A nanobody against a winged helix-turn-helix regulator, swap by swap

The starting design is a nanobody that lays its CDR2 and CDR3 loops against a largely helical face of a winged helix-turn-helix transcriptional regulator from Hyphomicrobiales. The structures here are computed, not measured, and every effect on binding, however believable, is only a prediction.

Target sequence: MPGRSKATTKLRRAQAEPAAPDDVDEAPPAALDMGPLSGLVGYVLRRAQLSVFDDFIKCFAPLGLRPAQFSALVLIDANPGRSQREIAAALGIQRPNFVAMMDQFERRGLARRLRSDTDRRTHALVLTDDGKRLLGEAETVVAVHEARVTARLGAKGRDALLNLLARL

Starting nanobody: EVQLLESGGGLVQPGGSLRLSCAASGRSISDYVMAWFRQAPGKERELVSEITFRGYTKYADSVKGRFTISRDNSKNTLYLQMNSLKPEDTAVYYCNAEDVSWTSNDQYWGQGTLVTVSS

Structure prediction before any mutation:
């Protein structure tokens, strides 16, 4: 395919990877005029979130953790003995999804569902020693992740951003 | 909410190639971490490859260098180019969309497409 117009070539990068032999998707054009979208908070927030999550997923791949799993491990460790219902509610995770997540944690030996001392019909959640060790590794990884994704903001910029977001 | 439909499976000789497609509807695939999984008879479903929001890819060791995941957001379609196929690649291949968030890892699955590598 011949090159694009002169205005598009300096930013050109192939995004699409090899398609079937009959067609190769062409590289994205130069940056589009986003019009009013760049002035919409919701649009900008979504774009920023996806970029941040891309880095998180890459960094956490060796640990086998997604953002929701990290959130759950953090809360279980900070609140040992709480029920699945309490932790799921605090995180806003639907109960069936949280139960499935706990099944995975138990298969990996990271957490346990014990019968509660105060209500034997419910389970008390705790991390195992392996779960606590993995969480310690994850906390180190998240610190590096946070530093990297906020590097262009600087420390004052990061704090200002968090403060502004909290006011929404 | 997103619906996924795989195609492109079939019978192929060892050393051959196939390209799988996963057409999505209902939601844009750009909102998901997209993946291919496979399940051989008598085995557990395993991750073959995934591609993140910004195009970071990951491959199972058994397919590195032979398989290439890609997506075309304009066609709302995920692809898996499979080259140098081996009998061990025989499996049902599933398209997967994961809605990654701090509070959910909801996953959506296609029905699967059968790939058979046999002489």
């Amino acid at each position: 395919m011949p090159g694009r117009s002169k205005a598009t070539t300096k930013l050109r990068r192939a995004q699409a990877e090899p398609a079937a032999p009959d067609d190769v998707d062409e590289a994205p054009p130069a940056a589009l005029d986003m019009g009013p979208l760049s002035g919409l908070v919701g649009y900008v927030l979504r774009r920023a979130q996806l970029s941040v999550f891309d880095d998180f997923i890459k960094c956490f791949a060796p640990l086998g953790l997604r953002p929701a799993q990290f959130s759950a491990l953090v809360l279980i460790d900070a609140n040992p003995g709480r029920s699945q219902r309490e932790i799921a509610a605090a995180l806003g995770i639907q109960r069936p999804n949280f139960v499935a997540m706990m099944d995975q944690f138990e298969r990996r030996g990271l957490a346990r569902r014990l019968r509660s001392d105060t209500d034997r019909r419910t389970h008390a959640l705790v991390l195992t020693d392996d779960g606590k060790r993995l969480l310690g590794e994850a906390e180190t990884v998240v610190a590096v992740h946070e530093a990297r994704v906020t590097a262009r903001l600087g420390a004052k910029g990061r704090d200002a951003l968090l403060n502004l977001l909290a006011r929404l | 909410e997103v619906q996924l439909l795989e195609s492109g499976g079939g019978l192929v000789q060892p050393g051959g190639s196939l390209r799988l497609s996963c057409a999505a509807s209902g939601r844009s695939i750009s909102d998901y971490v997209m993946a291919w999984f496979r399940q051989a008879p008598g085995k557990e479903r395993e991750l073959v490859s995934e591609i993140t929001f910004r195009g970071y890819t990951k491959y199972a060791d058994s397919v590195k260098g032979r398989f290439t995941i890609s997506r075309d957001n304009s066609k709302n379609t995920l692809y898996l180019q499979m080259n140098s196929l081996k009998p061990e690649d025989t499996a049902v291949y599933y398209c997967n969309a994961e809605d990654v968030s701090w509070t959910s890892n909801d996953q959506y699955w296609g029905q699967g497409t059968l790939v058979t590598v046999s002489s």

Residues are numbered sequentially along each chain, with no antibody scheme. In CDR2, the binder's F53 rests on the target's L50 and F53, while the binder's T52 and the backbone of its residues 53 and 54 hydrogen-bond to target D54. In CDR3, V100 covers target I57 and P67, and W102 lies against target F53, F56, P67 and F70. Salt bridges join binder D31 to target R46, and binder E50 and E98 to target R66. Each step makes swaps in the incumbent, the best binder so far, and is compared with it.

The first step combines F53L and V100I, and predicted affinity falls sharply. The binder loses an aromatic ring beside target L50 and F53 and gains bulk beside target I57 and P67. No reliable pose emerges, so the new contacts are unknown, and neither swap can be singled out.

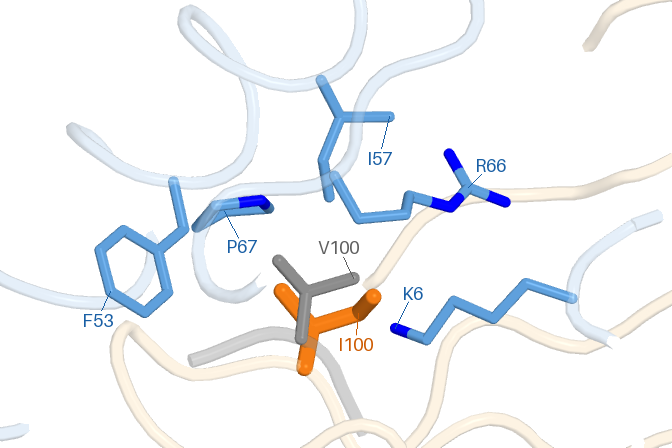
V100I with target F53, I57, R66 and P67; in the close-ups, old side chains are gray, new ones orange and target residues blue. In every panel, a dashed line is a polar contact in that particular model; the description keeps to bonds found in a majority of the models.

F53I on its own is expected to reduce affinity greatly. Again the complex cannot be modelled with confidence. Isoleucine is hydrophobic like phenylalanine, but shorter and branched near the backbone, so the patch formed by target L50 and F53 probably cares about shape as well as greasiness.

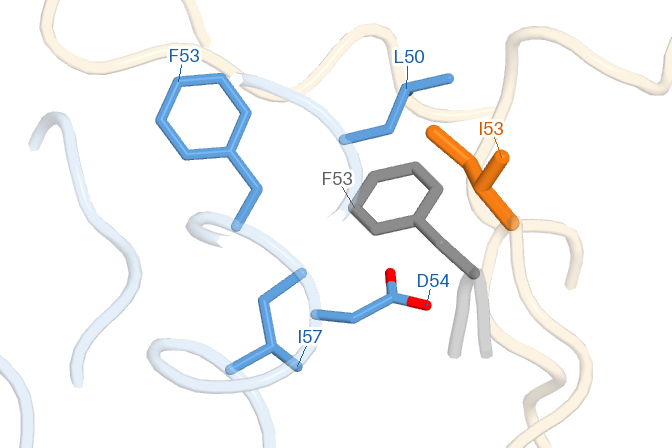
F53I beside target L50, F53, D54 and I57.

With S30R in CDR1, predicted affinity holds about level. The serine only grazed target L50. The arginine sits near target R47, another positive charge, and the binder moves a little. This peripheral position seems to tolerate the change, but the incumbent stays.

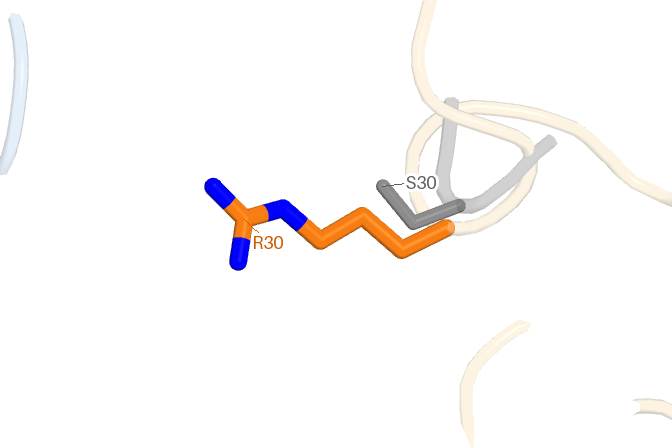
S30R, with no target residue near enough to draw.

Next come Y56W and K58R in CDR2, which together are expected to enhance affinity. Tryptophan leans on target K58 as tyrosine did, offering a broader ring to the lysine's hydrocarbon stem. The binder's new R58 settles against target A61, which its lysine had only brushed, although it also comes near the like-charged target R66. The pose adjusts, and better packing may outweigh that repulsion. Both swaps enter the incumbent, sharing the credit.

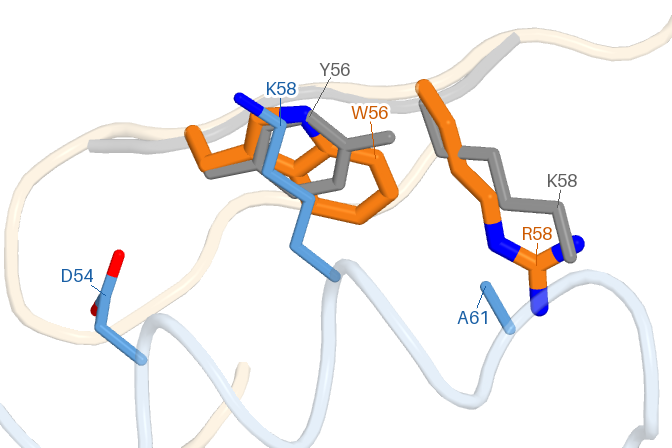
Y56W and K58R near target D54, K58 and A61, with the old binder laid onto the new pose.

Pairing D31Y with F53W leaves predicted affinity essentially unchanged. Y31 gives up the salt bridge to target R46 and hardly reaches that residue. W53 still covers target L50, F53 and I57 and now presses on D54, but loses the backbone hydrogen bond to it. A bigger ring appears to fit, though gains and losses could be cancelling. Neither swap is kept.

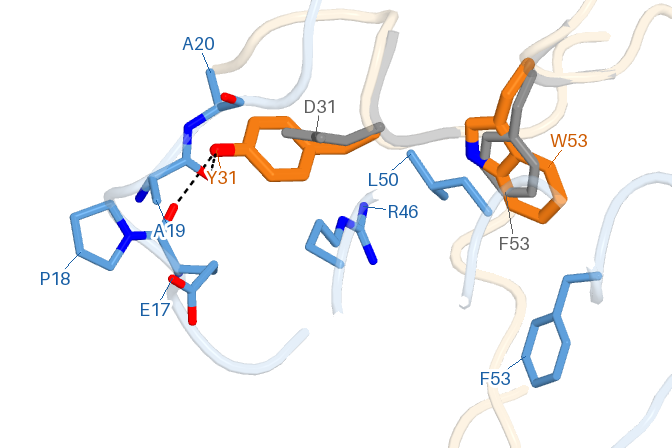
D31Y and F53W with target R46, L50 and F53, the old binder overlaid on the new pose.

T52H and V100F bring a steep fall in predicted affinity. Both put rings where compact side chains met target I57, and the threonine also supplied a hydrogen bond to target D54. Crowding is a reasonable guess, but there is no trustworthy pose to check it against.

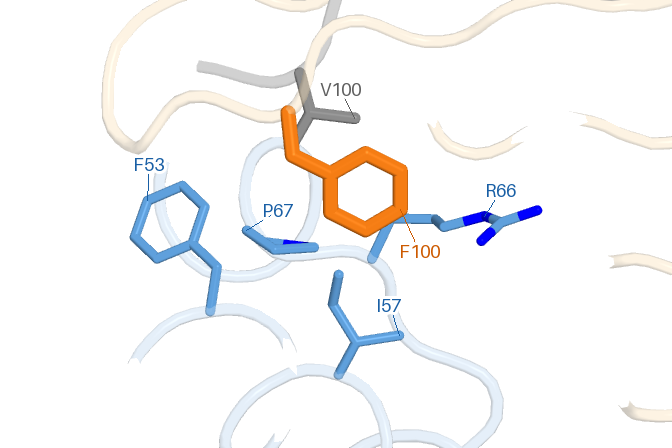
V100F among target F53, I57, R66 and P67.

V33W in CDR1 is expected to reduce affinity substantially. Valine made only glancing contact with target I57 and R66, and tryptophan packs against both. As the binder repositions, however, its T52 loses target I57, and its F53 leaves target F53 and I57 and leans on D54. The large ring seems to win its own contacts by displacing more useful ones.

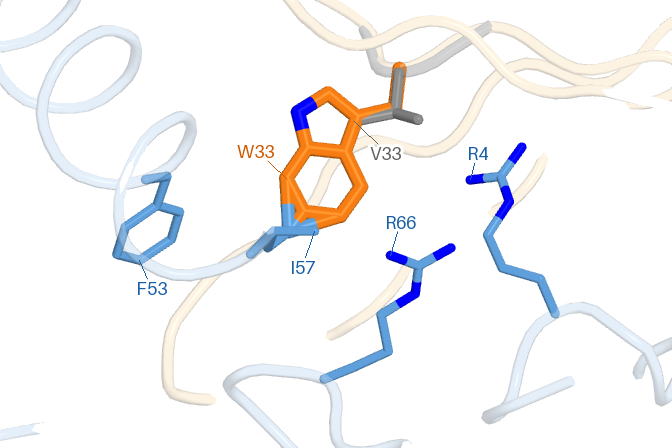
V33W near target F53, I57 and R66, with the old binder superposed on the new pose.

With F53Y and R54K, predicted affinity rises. In a shifted pose, the tyrosine packs on target L50 and D54, where phenylalanine touched L50, F53 and I57, and the backbone hydrogen bond to D54 survives. The binder's K54 repeats the arginine's contacts with target S51 and D54, preserving a positive charge beside the aspartate. These contacts offer no clear reason for the gain. The pair joins the incumbent.

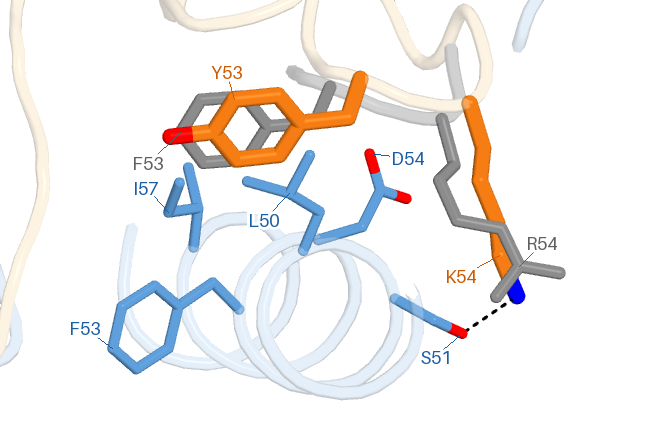
F53Y and R54K against target L50, S51, F53, D54 and I57.

Predicted affinity falls a long way with T52Q and Y108L. Glutamine still touches target I57 but loses the threonine's hydrogen bond to target D54, perhaps because its polar end lies too far from the backbone. In CDR3, Y108 merely skimmed target G3, and leucine finds no lasting contact. The lost hydrogen bond is the likelier cause, though it is not tested alone.

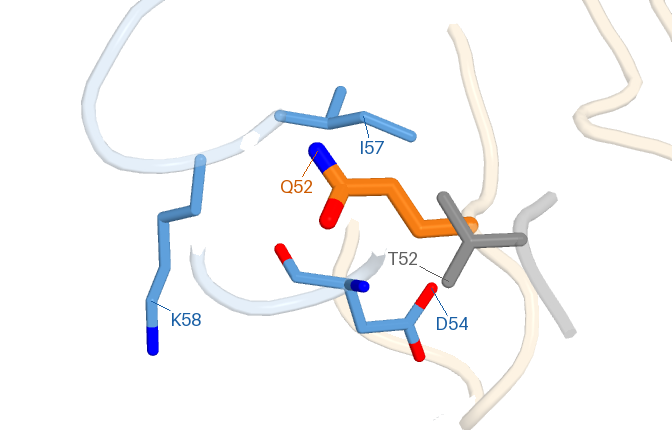
T52Q beside target D54, I57 and K58.

The combination of D31N and Y53N is expected to reduce affinity. N31 trades the salt bridge with target R46 for a hydrogen bond. N53 keeps the backbone bond to target D54, but is too small to reproduce the ring's packing on L50 and D54. The binder's W56 picks up target A61, apparently too little to compensate.

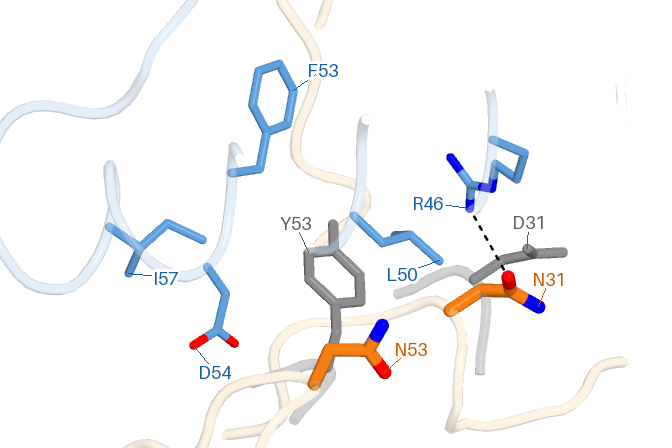
D31N and Y53N with target R46, L50, F53, D54 and I57.

S30R returns alongside V100Y, and predicted affinity falls heavily. The binder's R30 again neighbours target R47. Y100 retains the valine's contacts with target F53, I57 and P67 and extends to R66. Salt bridges rearrange as the pose moves: binder D31 switches from target R46 to R47, and binder D99 takes up R46. Since S30R was neutral in an earlier background, suspicion rests on the tyrosine, which may be too bulky here.

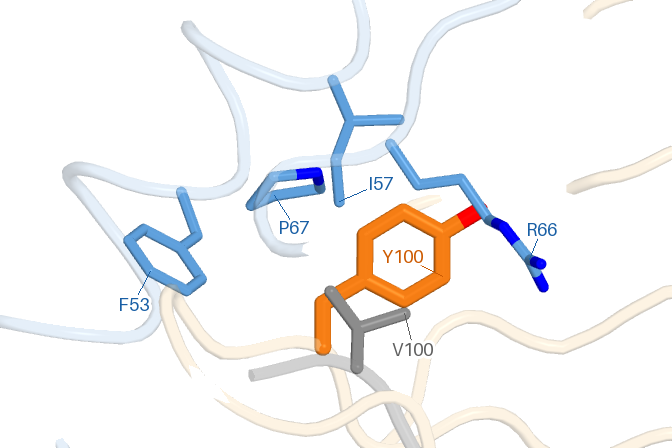
V100Y among target F53, I57, R66 and P67.

The single CDR1 swap Y32L is expected to enhance affinity. Neither side chain keeps steady contact with the target, so the effect is presumably indirect, perhaps through how the loops settle. Binder D31 gains packing on target L50, Y53 on target I57, and W56 on target A61. Meanwhile binder W102 lets go of target F56, and T103 of target L91. The trade appears to favor CDR1 and CDR2, and L32 becomes part of the incumbent.

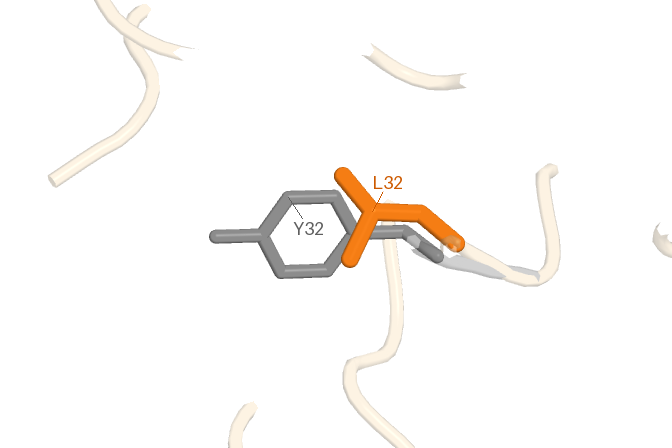
Y32L, with no target residue close enough to show.

Restoring two original residues, with Y53F and W56Y, makes predicted affinity fall markedly. The binder's F53 keeps target F53, D54 and I57 but loses L50. Its Y56 still meets target K58 but no longer reaches A61, and its T52 slips off target I57. Packing thins along CDR2, which plausibly accounts for the loss.

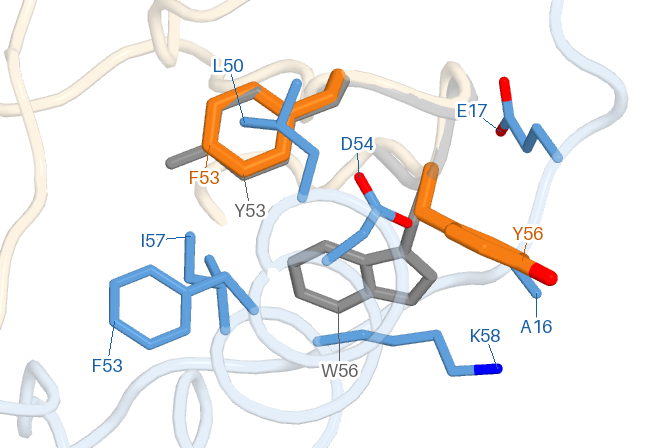
Y53F and W56Y with target L50, F53, D54, I57 and K58, the old binder placed on the new pose.

R58I is expected to reduce affinity. It removes the positive charge near target R66, but also the contact with target A61, and the isoleucine instead touches A14 near the target's N-terminus. The arginine's reach seems to be worth more than relief from the repulsion.

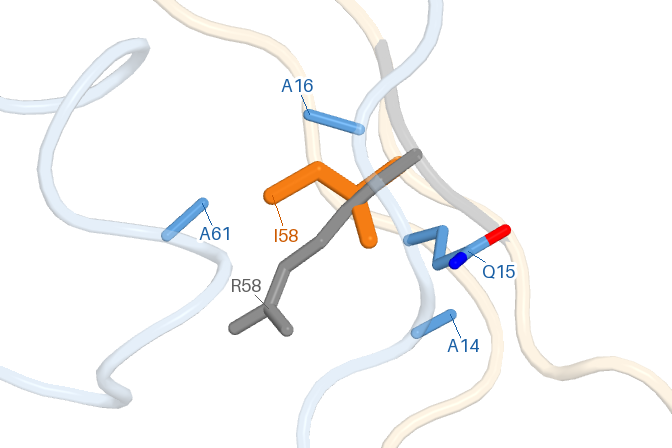
R58I near target A14, Q15, A16 and A61, with the old binder overlaid on the new pose.

Under K54R and R58M, predicted affinity falls. The binder's R54 makes the same contacts with target S51 and D54 as lysine. Methionine, though long and flexible, leaves target A61 and only skirts target A14, Q15 and E17. This echoes the isoleucine result, but a cost from K54R cannot be excluded.

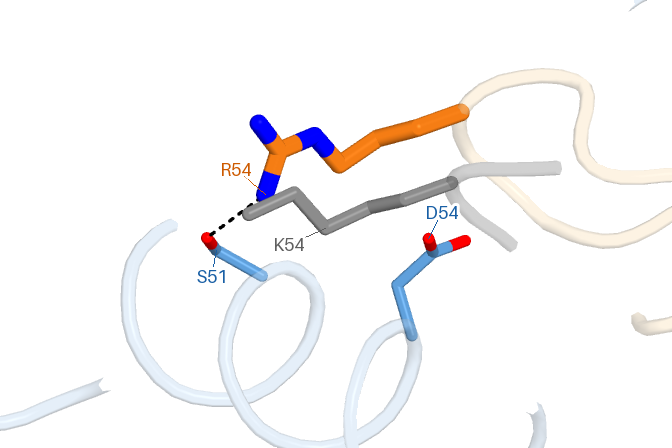
K54R beside target S51 and D54.

Together, D31N and Y53F are expected to reduce affinity. N31 stays on target L50 but, lacking a charge, loses the salt bridge to target R46. The binder's F53 touches the same target residues as tyrosine. The broken bridge is the visible change, yet either swap could be responsible.

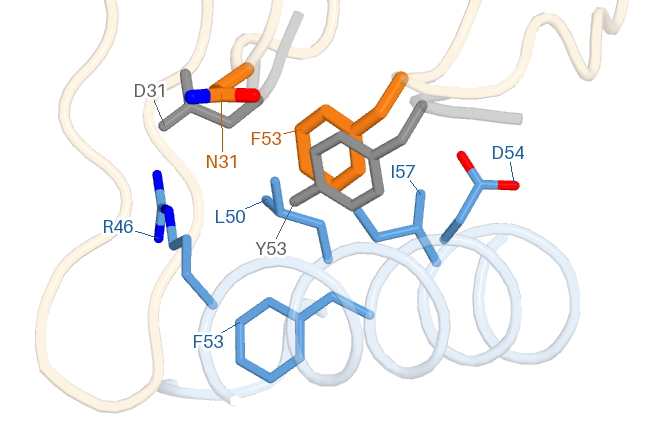
D31N and Y53F with target R46, L50, F53, D54 and I57.

When Y53F is made alone, predicted affinity falls. The ring still packs on target L50, F53, D54 and I57, and the backbone bond to D54 remains, so the contacts do not explain why the hydroxyl helps, although the pose does move. This swap could account for the previous step's loss without D31N. Its drop is smaller than when paired with W56Y, which suggests that the binder's W56 contributes too.

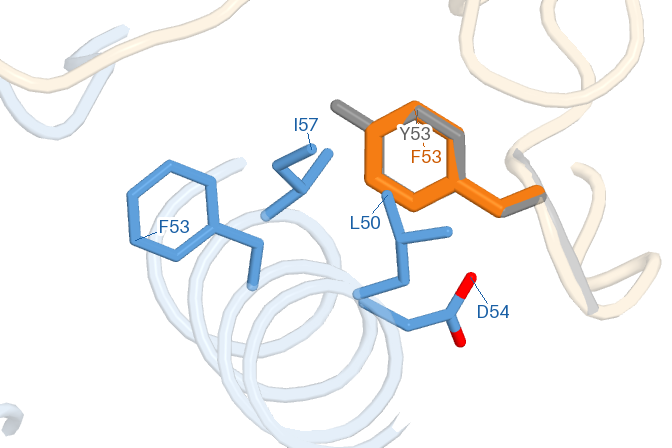
Y53F against target L50, F53, D54 and I57, with the old binder laid onto the new pose.

The best design overall carries Y32L, F53Y, R54K, Y56W and K58R. Its interface is modelled with confidence, and its predicted affinity is far above that of the start.

Final nanobody: EVQLLESGGGLVQPGGSLRLSCAASGRSISDLVMAWFRQAPGKERELVSEITYKGWTRYADSVKGRFTISRDNSKNTLYLQMNSLKPEDTAVYYCNAEDVSWTSNDQYWGQGTLVTVSS

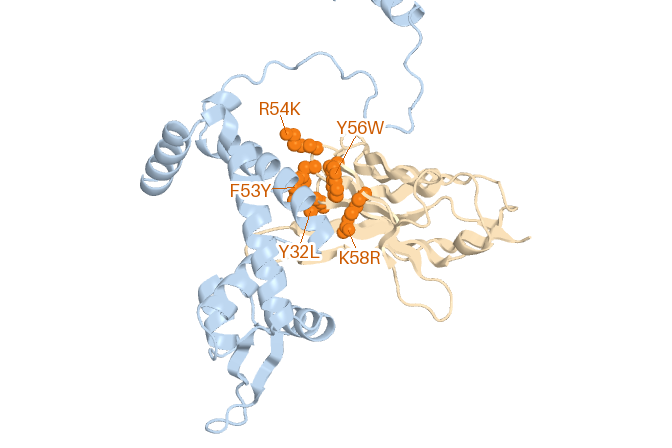
The final complex, with the target pale blue, the binder pale orange and side chains that differ from the start as orange spheres.

For this target, the predictions favor a CDR2 fitted closely to the helix running from target L50 to A61. Binder position 53 wants an aromatic ring over target L50, F53 and I57, with tyrosine preferred to phenylalanine. Threonine at binder 52 and the loop's backbone hold target D54, with lysine at binder 54 alongside. Tryptophan at binder 56 and arginine at 58 cover target K58 and A61, and leucine at binder 32 helps without steady contact of its own.

The favored design also keeps V100 and W102 on target F53 and P67, and acidic residues facing target R46 and R66, though W102 and these salt bridges are never tested in isolation. The predictions argue against tryptophan at binder 33 and isoleucine at 53 or 58. Larger side chains at binder 52 and 100 also look risky: they appear only in paired swaps, but each time predicted affinity falls sharply.